Side-chain replacements in an antibody Fv modeled against ribosomal silencing factor RsfS

The target was ribosomal silencing factor RsfS: MESLEIAKIAAQTAHEVKADDVLILDVRDMTTVCDYFVIASAPTRIQTKDIARKMEQALEIEGVAKSRIQGRDEASWILLDYGMVVLHVFLTQEREFYDLEGRWSDAEIIFDSNTLSV

The starting Fv, numbered sequentially along each chain, was: VH: EVQLVESGGGVVQPGRSLRLSCAASGFAFSDYAMHWVRQAPGKGLEWVAVIFDDGSRIYYADSVKGRFTISRDNSKSTLYLQMNNLRAEDTAVYYCARNLEDDARLLYAGEYNMLYWGQGTLVTVSS VL: QSVLTQPPSVSAAPGQKVTISCSGSSSMKLKGIFSWYQQLPGTAPKLLIYDNRPSPSGIPDRFSGSKSGTSATLGITGLQTGDEADYYCGTVDLKTVRSVFGGGTKLTVL

Here is the predicted structure of the unmutated complex.
């Protein structure tokens, strides 16, 4: 499965389970680390755990190999590293504090849950 | 107390190989990204390589890519640098350094600050 | 060549203030964290400042950092003879995930 499809499945899953401010950042022109970041947030740790679990389940159904997971137990910032796609599920205040989208602000936004209702 | 002890330095001829080790203690080694940094005599610092906490991602300076291999053994709390095809310009004190944060996620935020350093091991490449 | 440019040397008298600059090239798209390292003669480097914050290793308040765009500045007030050292700025080039150091600045306290 191509990296964009992985990113879209993860982002759509997060949106469907009511994650806040879901973004896909296209970083292919900015870094060799990966192709896409997927960023989402929620106001509670229970919700961040659920979003991350649902993203994992959706990708597993599509046959995407499990990668690395960090921060699941604390659930303030859950990182799922699928290689060319890296998923970030934040508690809302932690998202503001680390400001990943500000550090990558030159990246093209190719998915934004806040503009989907147009 | 955090300690990093490099070893394996010495005098070698050009074209030969050398393996450096860095024994870590006083912290949970498997939680931290680790770096190698070198300093030629009378010169500045040159970053060499980084390896993520679980070894999943590895990055090298252009000057060593293809010749050097960074690795780690988390069960032994040891960092390694295999240096092949050594050249005179590789002559330097080699330091291992631990990343500041035990949170590998911060590497994706660009936080590659090196808090603890060893005292270094000298590698001299001469004929 | 170093991606980060520092003046090769600076000097000031005890008690004075000194600043050390660190500049990336204008063609760089660096959004990374700038850090500062002190290296006393014959010793390993020591982290002073990261992301404009003091290192957790107990750095005196008279050391400070600031950042503007692709440039960073280390400030040292109340200069002491023990501050005589080499100072290196560092950052990461996020495009290549490579840490880089400046060429270093020798501080002399007269």
């Amino acid at each position: 499965m191509e990296s964009l499809e992985i990113a879209k499945i993860a982002a759509q899953t997060a949106h469907e389970v009511k994650a806040d401010d879901v973004l896909i950042l296209d970083v292919r022109d900015m870094t060799t680390v990966c192709d896409y970041f997927v960023i989402a947030s929620a106001p509670t740790r229970i919700q961040t755990k659920d979003i991350a679990r649902k993203m994992e389940q959706a990708l597993e159904i599509e046959g995407v190999a499990k990668s690395r997971i960090q921060g699941r137990d604390e659930a303030s910032w859950i990182l799922l590293d699928y290689g060319m796609v890296v998923l970030h599920v934040f508690l809302t205040q932690e998202r503001e504090f680390y400001d990943l989208e500000g550090r990558w602000s030159d990246a093209e936004i190719i998915f934004d849950s806040n503009t989907l209702s147009v | 107390e955090v300690q990093l002890v490099e070893s394996g330095g010495g005098v070698v001829q050009p074209g030969r190989s050398l393996r450096l080790s860095c024994a870590a203690s006083g912290f949970a080694f498997s939680d931290y990204a680790m770096h190698w940094v070198r300093q030629a005599p009378g010169k500045g610092l040159e970053w060499v390589a980084v390896i993520f906490d679980d070894g999943s991602r590895i990055y090298y300076a252009d000057s060593v890519k293809g010749r050097f291999t960074i690795s780690r053994d988390n069960s032994k709390s040891t960092l390694y640098l295999q240096m092949n095809n050594l050249r005179a310009e590789d002559t330097a004190v080699y330091y291992c350094a631990r990343n500041l944060e035990d949170d590998a996620r911060l590497l994706y935020a660009g936080e590659y600050n090196m808090l603890y350093w060893g005292q270094g091991t000298l590698v001299t490449v001469s004929s | 060549q170093s991606v980060l440019t520092q003046p090769p040397s600076v000097s000031a008298a005890p008690g004075q203030k000194v600043t050390i600059s660190c500049s990336g090239s204008s063609s760089m798209k660096l959004k990374g964290i700038f850090s500062w390292y002190q290296q006393l003669p014959g010793t390993a480097p020591k982290l002073l400042i990261y992301d404009n914050r003091p290192s957790p290793s107990g750095i005196p308040d008279r050391f400070s950092g600031s950042k503007s765009g692709t440039s960073a500045t280390l400030g040292i007030t109340g200069l002491q003879t023990g501050d005589e050292a080499d100072y290196y700025c560092g950052t990461v080039d996020l495009k290549t995930v490579r840490s880089v150091f400046g060429g270093g600045t020798k501080l002399t306290v007269l």

All structures and effects on binding were computed, and none was tested by experiment.

The first candidate, light p.Thr96Ile, was predicted to be advantageous and became the working design. Both the old threonine and the new isoleucine, in CDR-L3, only grazed target Thr32. The replacement exchanged a hydroxyl for more hydrocarbon, but the contacts did not explain the gain.

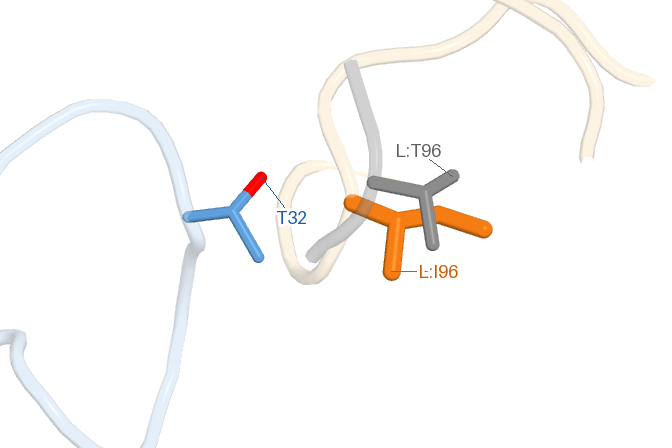
Light p.Thr96Ile beside target Thr32, with the old side chain in gray, the new one in orange and the target in blue. These views use one predicted model apiece and draw its polar contacts as dashes; the text counts only contacts that most of the models share.

With heavy p.Asp53Glu/p.Arg105Val/p.Glu111Leu, predicted affinity fell sharply. In CDR-H3, Arg105 had packed against target Gln70, Trp77 and Leu79 and hydrogen-bonded to the Trp77 backbone; the short valine kept only the packing on Trp77. Uncharged Leu111 lost the glutamate's salt bridge to target Arg103. Glu53 in CDR-H2 gained a hydrogen bond to target Gln70, and light Asp51 paired with Arg103, but heavy Tyr108 lost its hydrogen bond to target Asp81. The losses apparently outweighed the gains, though no single replacement could be blamed.

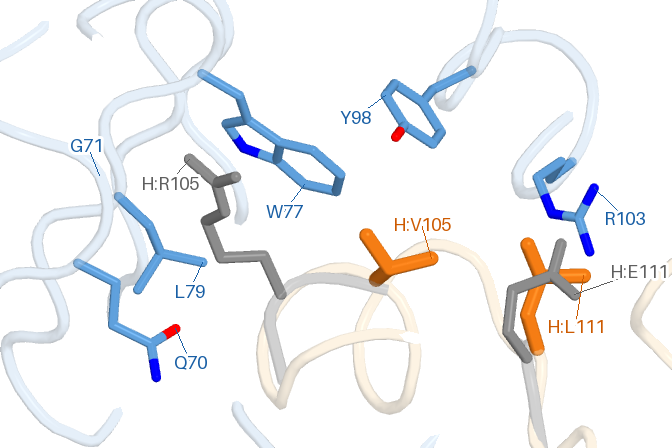
Heavy p.Arg105Val/p.Glu111Leu with target Gln70, Trp77, Leu79 and Arg103.

The candidate combining heavy p.Gly110Lys with light p.Lys31Gln/p.Val97Asn was much less likely to bind, by the model. Light Val97 had packed on target Val33, a nonpolar pairing that polar asparagine did not sustain. Heavy Lys110 reached target Trp104, but put a positive charge where glycine had lain close to target Arg103. Light position 31 remained marginal, and heavy Tyr108 again lost its bond to target Asp81. Lost packing and charge repulsion were both plausible causes.

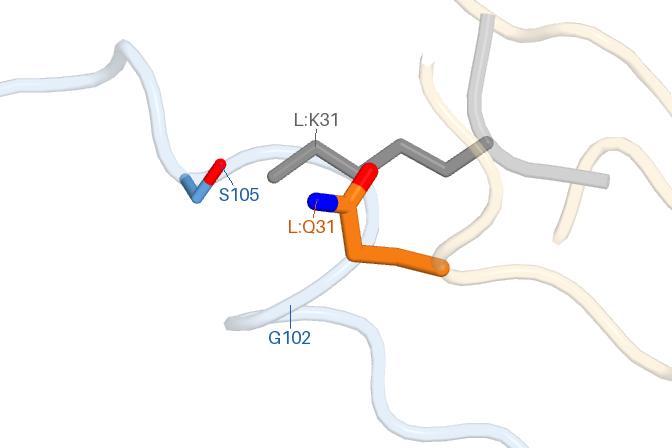
Light p.Lys31Gln near target Gly102 and Ser105.

Heavy p.Tyr108Asp was predicted to be severely damaging. The tyrosine, in CDR-H3, had packed against target Val33, Leu79, Val86 and His88 while hydrogen-bonding to Asp81. With aspartate, no reliable binding arrangement emerged, so its contacts could not be described. A short, acidic side chain would presumably leave this largely nonpolar surface uncovered and repel Asp81. Because the replacement was made alone, it gave direct evidence of the tyrosine's importance in the model.

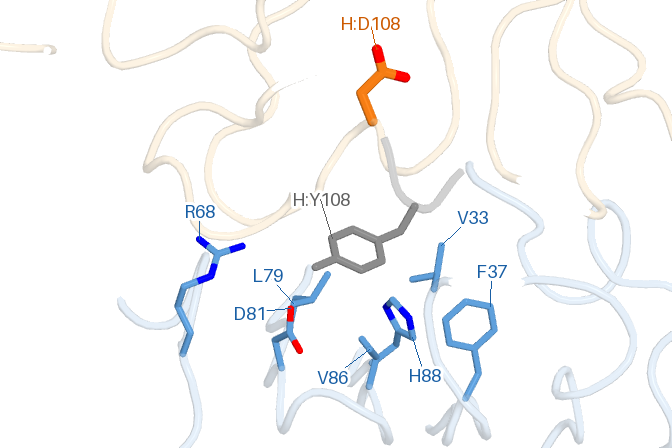
Heavy p.Tyr108Asp laid onto the earlier pose, with target Val33, Leu79, Asp81, Val86 and His88.

Heavy p.Phe52Asp/p.Arg105Ser was predicted to destabilize the complex greatly. Ser105 still packed on target Trp77 and Leu79, but lacked the arginine's contact with Gln70 and its hydrogen bond to the Trp77 backbone. In CDR-H2, Phe52 had only brushed target Arg68, and aspartate formed no lasting contact despite its complementary charge. Either the shorter reach at 105 or the missing ring at 52 could have been responsible.

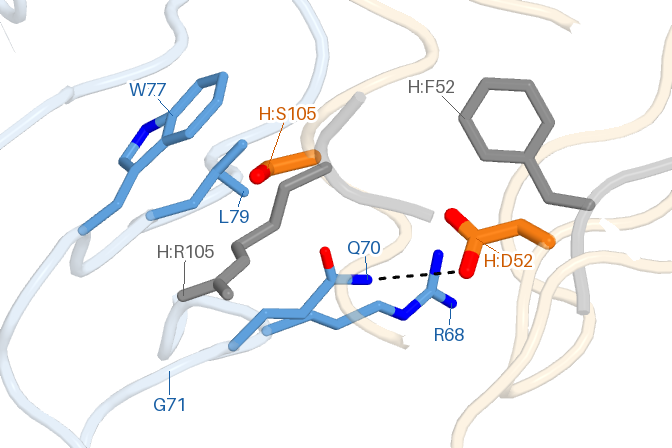
Heavy p.Phe52Asp/p.Arg105Ser with target Arg68, Gln70, Trp77 and Leu79.

Heavy p.Leu106Phe together with light p.Leu94Ile was predicted to be tolerated, with no clear gain, and the working design was kept. Heavy Phe106 packed on target Trp77 and Tyr98, as leucine had. Light Ile94 gave up leucine's packing on target Trp104 and its backbone hydrogen bond to Thr31, and only skimmed the target loop from Asp29 to Thr31. Those light-chain contacts seemed dispensable, unless the phenylalanine was compensating.

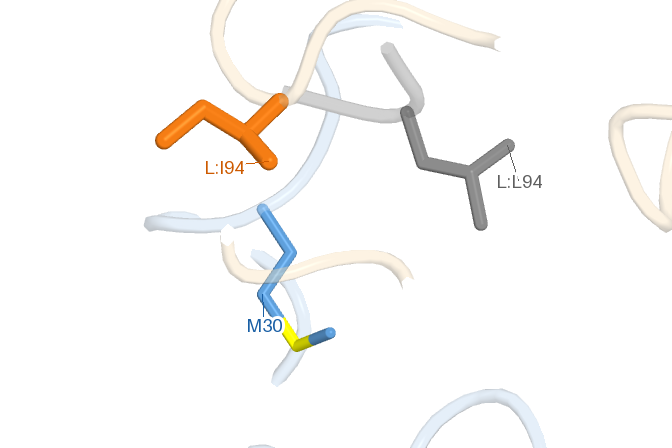
Light p.Leu94Ile near target Met30, with the old binder laid onto the new pose.

Heavy p.Leu106Phe alone left predicted affinity essentially unchanged and was not retained. The ring again met target Trp77 and Tyr98, suggesting that this aromatic patch accepted either hydrophobic side chain. Since phenylalanine brought no evident benefit, it had probably not been masking a large cost of light Ile94.

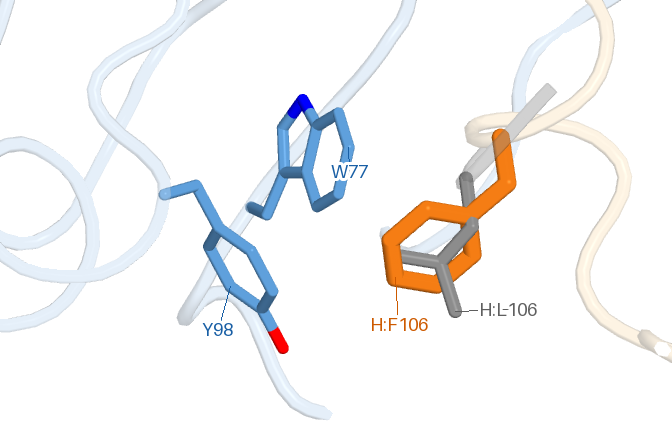
Heavy p.Leu106Phe with target Trp77 and Tyr98.

For heavy p.Leu106Ile/p.Tyr108Arg/p.Gly110Asn, the model made binding far less likely and could not place the Fv with confidence. The replacements affected the leucine on target Trp77 and Tyr98, the tyrosine over Leu79 and Val86, and the glycine near Arg103. Arginine might in principle pair with target Asp81, but would be a poor substitute for a ring on a nonpolar surface. That reading agreed with the aspartate result, although added branching at 106 or lost flexibility at 110 could also have contributed.

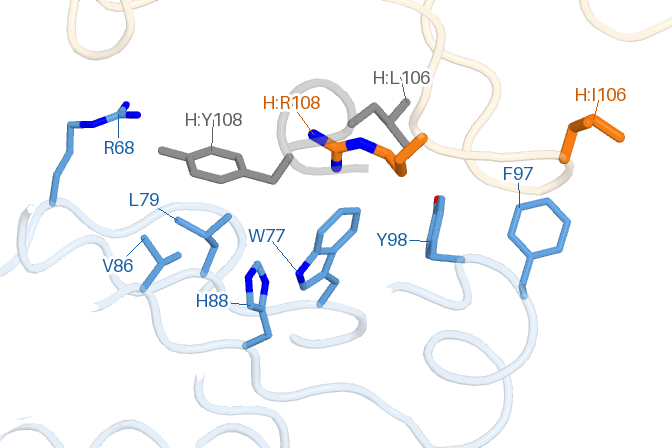
Heavy p.Leu106Ile/p.Tyr108Arg laid onto the earlier pose, with target Trp77, Leu79, Val86 and Tyr98.

Light p.Lys29His was predicted to be neutral, so lysine stayed. This CDR-L1 residue exchanged a glancing contact with target Asp106 for packing on target Met30. Neither interaction appeared to offer an advantage over the other.

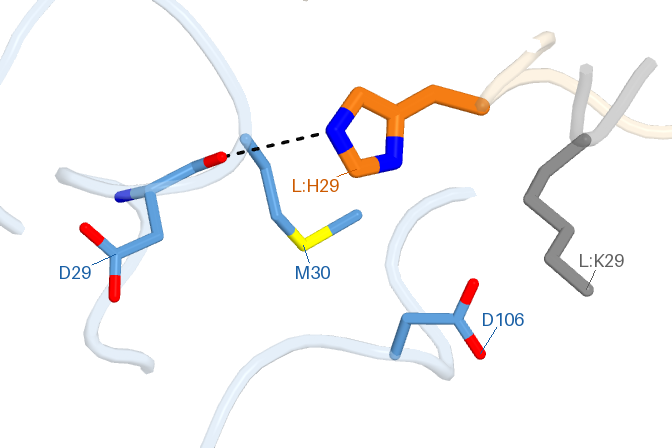
Light p.Lys29His with target Asp29, Met30 and Asp106, the old binder laid onto the new pose.

Heavy p.Ser56Lys/p.Arg57Ile lowered predicted affinity. In CDR-H2, Ser56 had hydrogen-bonded to target Arg68, while Arg57 had formed a salt bridge with target Asp81 and hydrogen bonds to the backbone of Val33 and Gly83. Neither new residue held a stable contact. Isoleucine has no side-chain donors to replace the guanidinium group, and lysine near Arg68 would pair like charges, so both may have contributed.

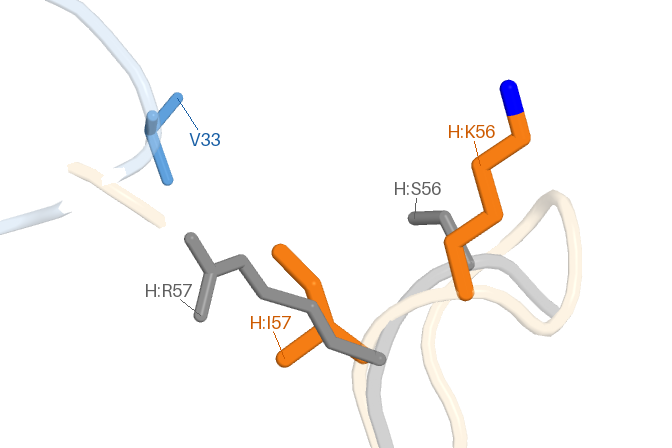
Heavy p.Ser56Lys/p.Arg57Ile near target Val33, with the old binder laid onto the new pose.

Heavy p.Arg105Asp with light p.Lys29Ile/p.Leu94Ser was predicted to be strongly damaging. Heavy Asp105 made only slight contact with target Gln70 and Trp77, and heavy Tyr108 lost its hydrogen bond to target Asp81. Light Ile29 fell out of contact, whereas light Ser94 preserved the interactions with target Thr31 and Trp104. Both light positions had accepted other residues, which pointed, without proof, to the loss of the long arginine.

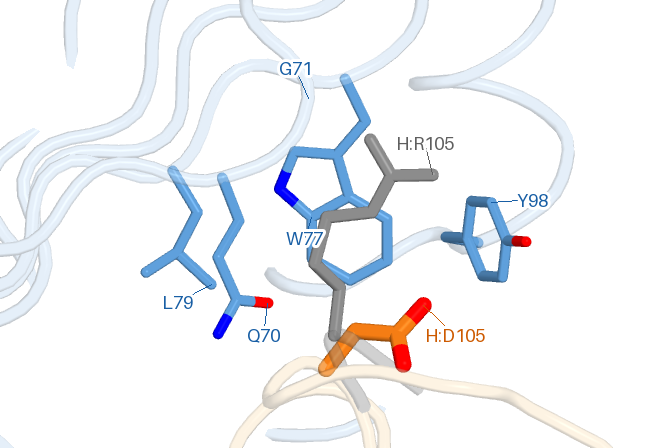
Heavy p.Arg105Asp with target Gln70, Trp77, Leu79 and Tyr98.

The combination of heavy p.Phe52Trp and light p.Lys31Ser/p.Lys95Trp was predicted to stabilize the complex, and it became the working design. In CDR-L3, Lys95 had packed only on target Met30. Tryptophan spread across target Asp29, Met30, Thr31 and Thr32, with backbone hydrogen bonds involving Thr31 and Thr32, and light Lys29 gained a salt bridge to target Asp106. Light Ser31 merely grazed target Arg103, and heavy Trp52 had no persistent target contact. The broad indole lying along the target loop was the most visible explanation, but its effect was not isolated.

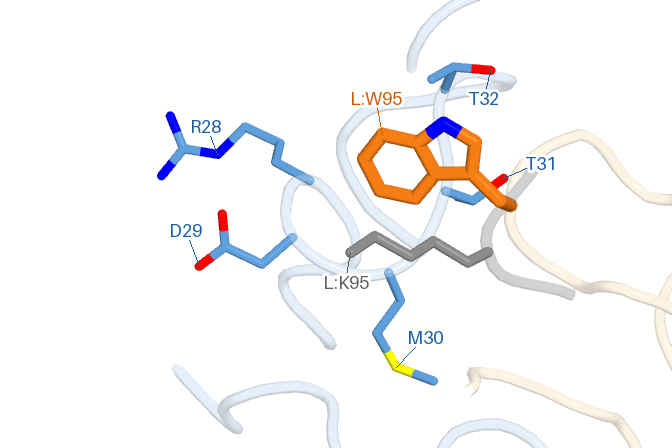
Light p.Lys95Trp with target Arg28, Asp29, Met30, Thr31 and Thr32.

Predicted affinity dropped steeply with heavy p.Arg57Ser/p.Arg105Pro/p.Ala109Val, for which no dependable pose was found. The candidate removed the arginine paired with target Asp81 and the arginine lying on Trp77, and altered the alanine whose backbone bonded to target Arg103. Proline could also have distorted CDR-H3. With so much changed, little could be concluded about valine at 109.

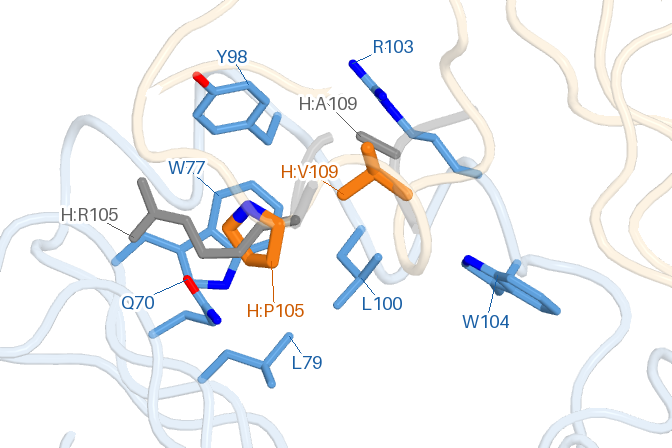
Heavy p.Arg105Pro/p.Ala109Val with target Gln70, Trp77, Leu79 and Arg103.

Heavy p.Trp52Leu was less likely to bind, by the model. Leucine lightly touched target Arg68, with which heavy Ser56 regained a hydrogen bond, whereas tryptophan had made no consistent target contact. The contacts therefore did not account for the decline. A large ring here may have supported the antibody's own loops, an idea also compatible with the earlier aspartate candidate.

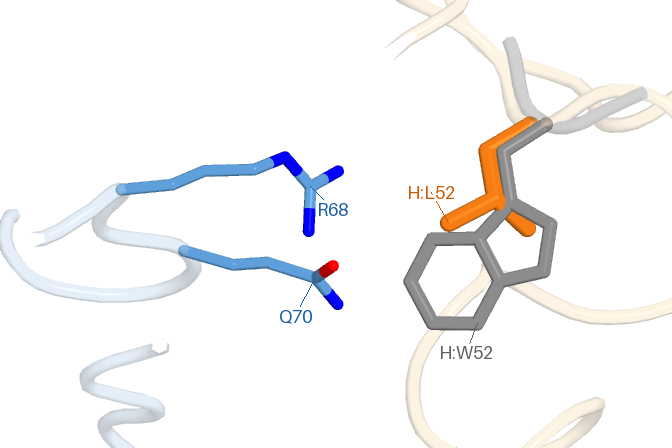
Heavy p.Trp52Leu near target Arg68 and Gln70.

Heavy p.Ala109Met with light p.Ser31Glu raised predicted affinity, and both were carried forward. Heavy Met109 kept alanine's backbone hydrogen bond to target Arg103 and added packing on target Tyr98, Leu100 and Arg103. Its long, flexible side chain plausibly covered helical surface that a methyl group could not reach. Light Glu31, like serine, was only at the fringe of Arg103, though its negative charge may have helped. The two contributions were not separated.

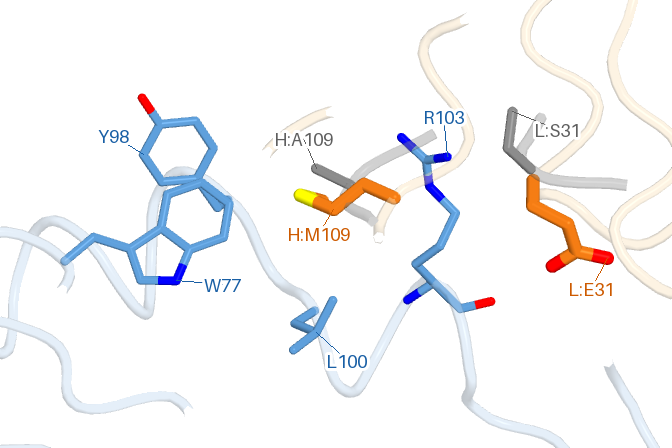
Heavy p.Ala109Met and light p.Ser31Glu with target Trp77, Tyr98, Leu100 and Arg103.

This candidate was the best overall, with a confidently modeled interface and a large predicted improvement over the start. It carried heavy p.Phe52Trp/p.Ala109Met and light p.Lys31Glu/p.Lys95Trp/p.Thr96Ile.

Its sequence was: VH: EVQLVESGGGVVQPGRSLRLSCAASGFAFSDYAMHWVRQAPGKGLEWVAVIWDDGSRIYYADSVKGRFTISRDNSKSTLYLQMNNLRAEDTAVYYCARNLEDDARLLYMGEYNMLYWGQGTLVTVSS VL: QSVLTQPPSVSAAPGQKVTISCSGSSSMKLEGIFSWYQQLPGTAPKLLIYDNRPSPSGIPDRFSGSKSGTSATLGITGLQTGDEADYYCGTVDLWIVRSVFGGGTKLTVL

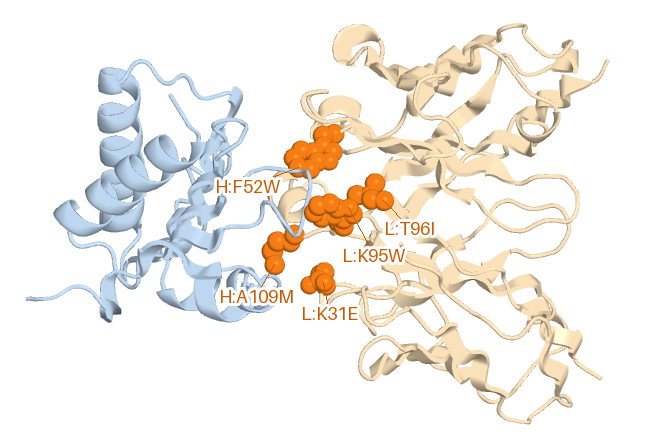
The final complex, with the target in pale blue, the binder in pale orange and side chains differing from the start as orange spheres.

The predictions favored an interface centered on CDR-H3. The firmest evidence supported heavy Tyr108, with its ring over target Val33, Leu79 and Val86 and a hydrogen bond to Asp81. Long arginines were favored at heavy 105, across target Gln70, Trp77 and Leu79, and at heavy 57, beside Asp81, although neither was replaced alone. Heavy 106 accepted leucine or phenylalanine against target Trp77 and Tyr98. Acidic heavy Asp53, Asp54 and Glu111 complemented target Arg68 and Arg103, and light Val97 supplied nonpolar contact with target Val33.

Predicted gains accompanied larger nonpolar side chains: methionine at heavy 109 against target Tyr98 and Leu100, tryptophan at light 95 along target Asp29 to Thr32, and isoleucine at light 96. Tryptophan was preferred to leucine at heavy 52 despite lacking direct contact, while light 29 and 94 allowed some variation. The predictions argued against charged residues at heavy 108, against shortening either arginine, and against combinations that gave up established packing or salt bridges.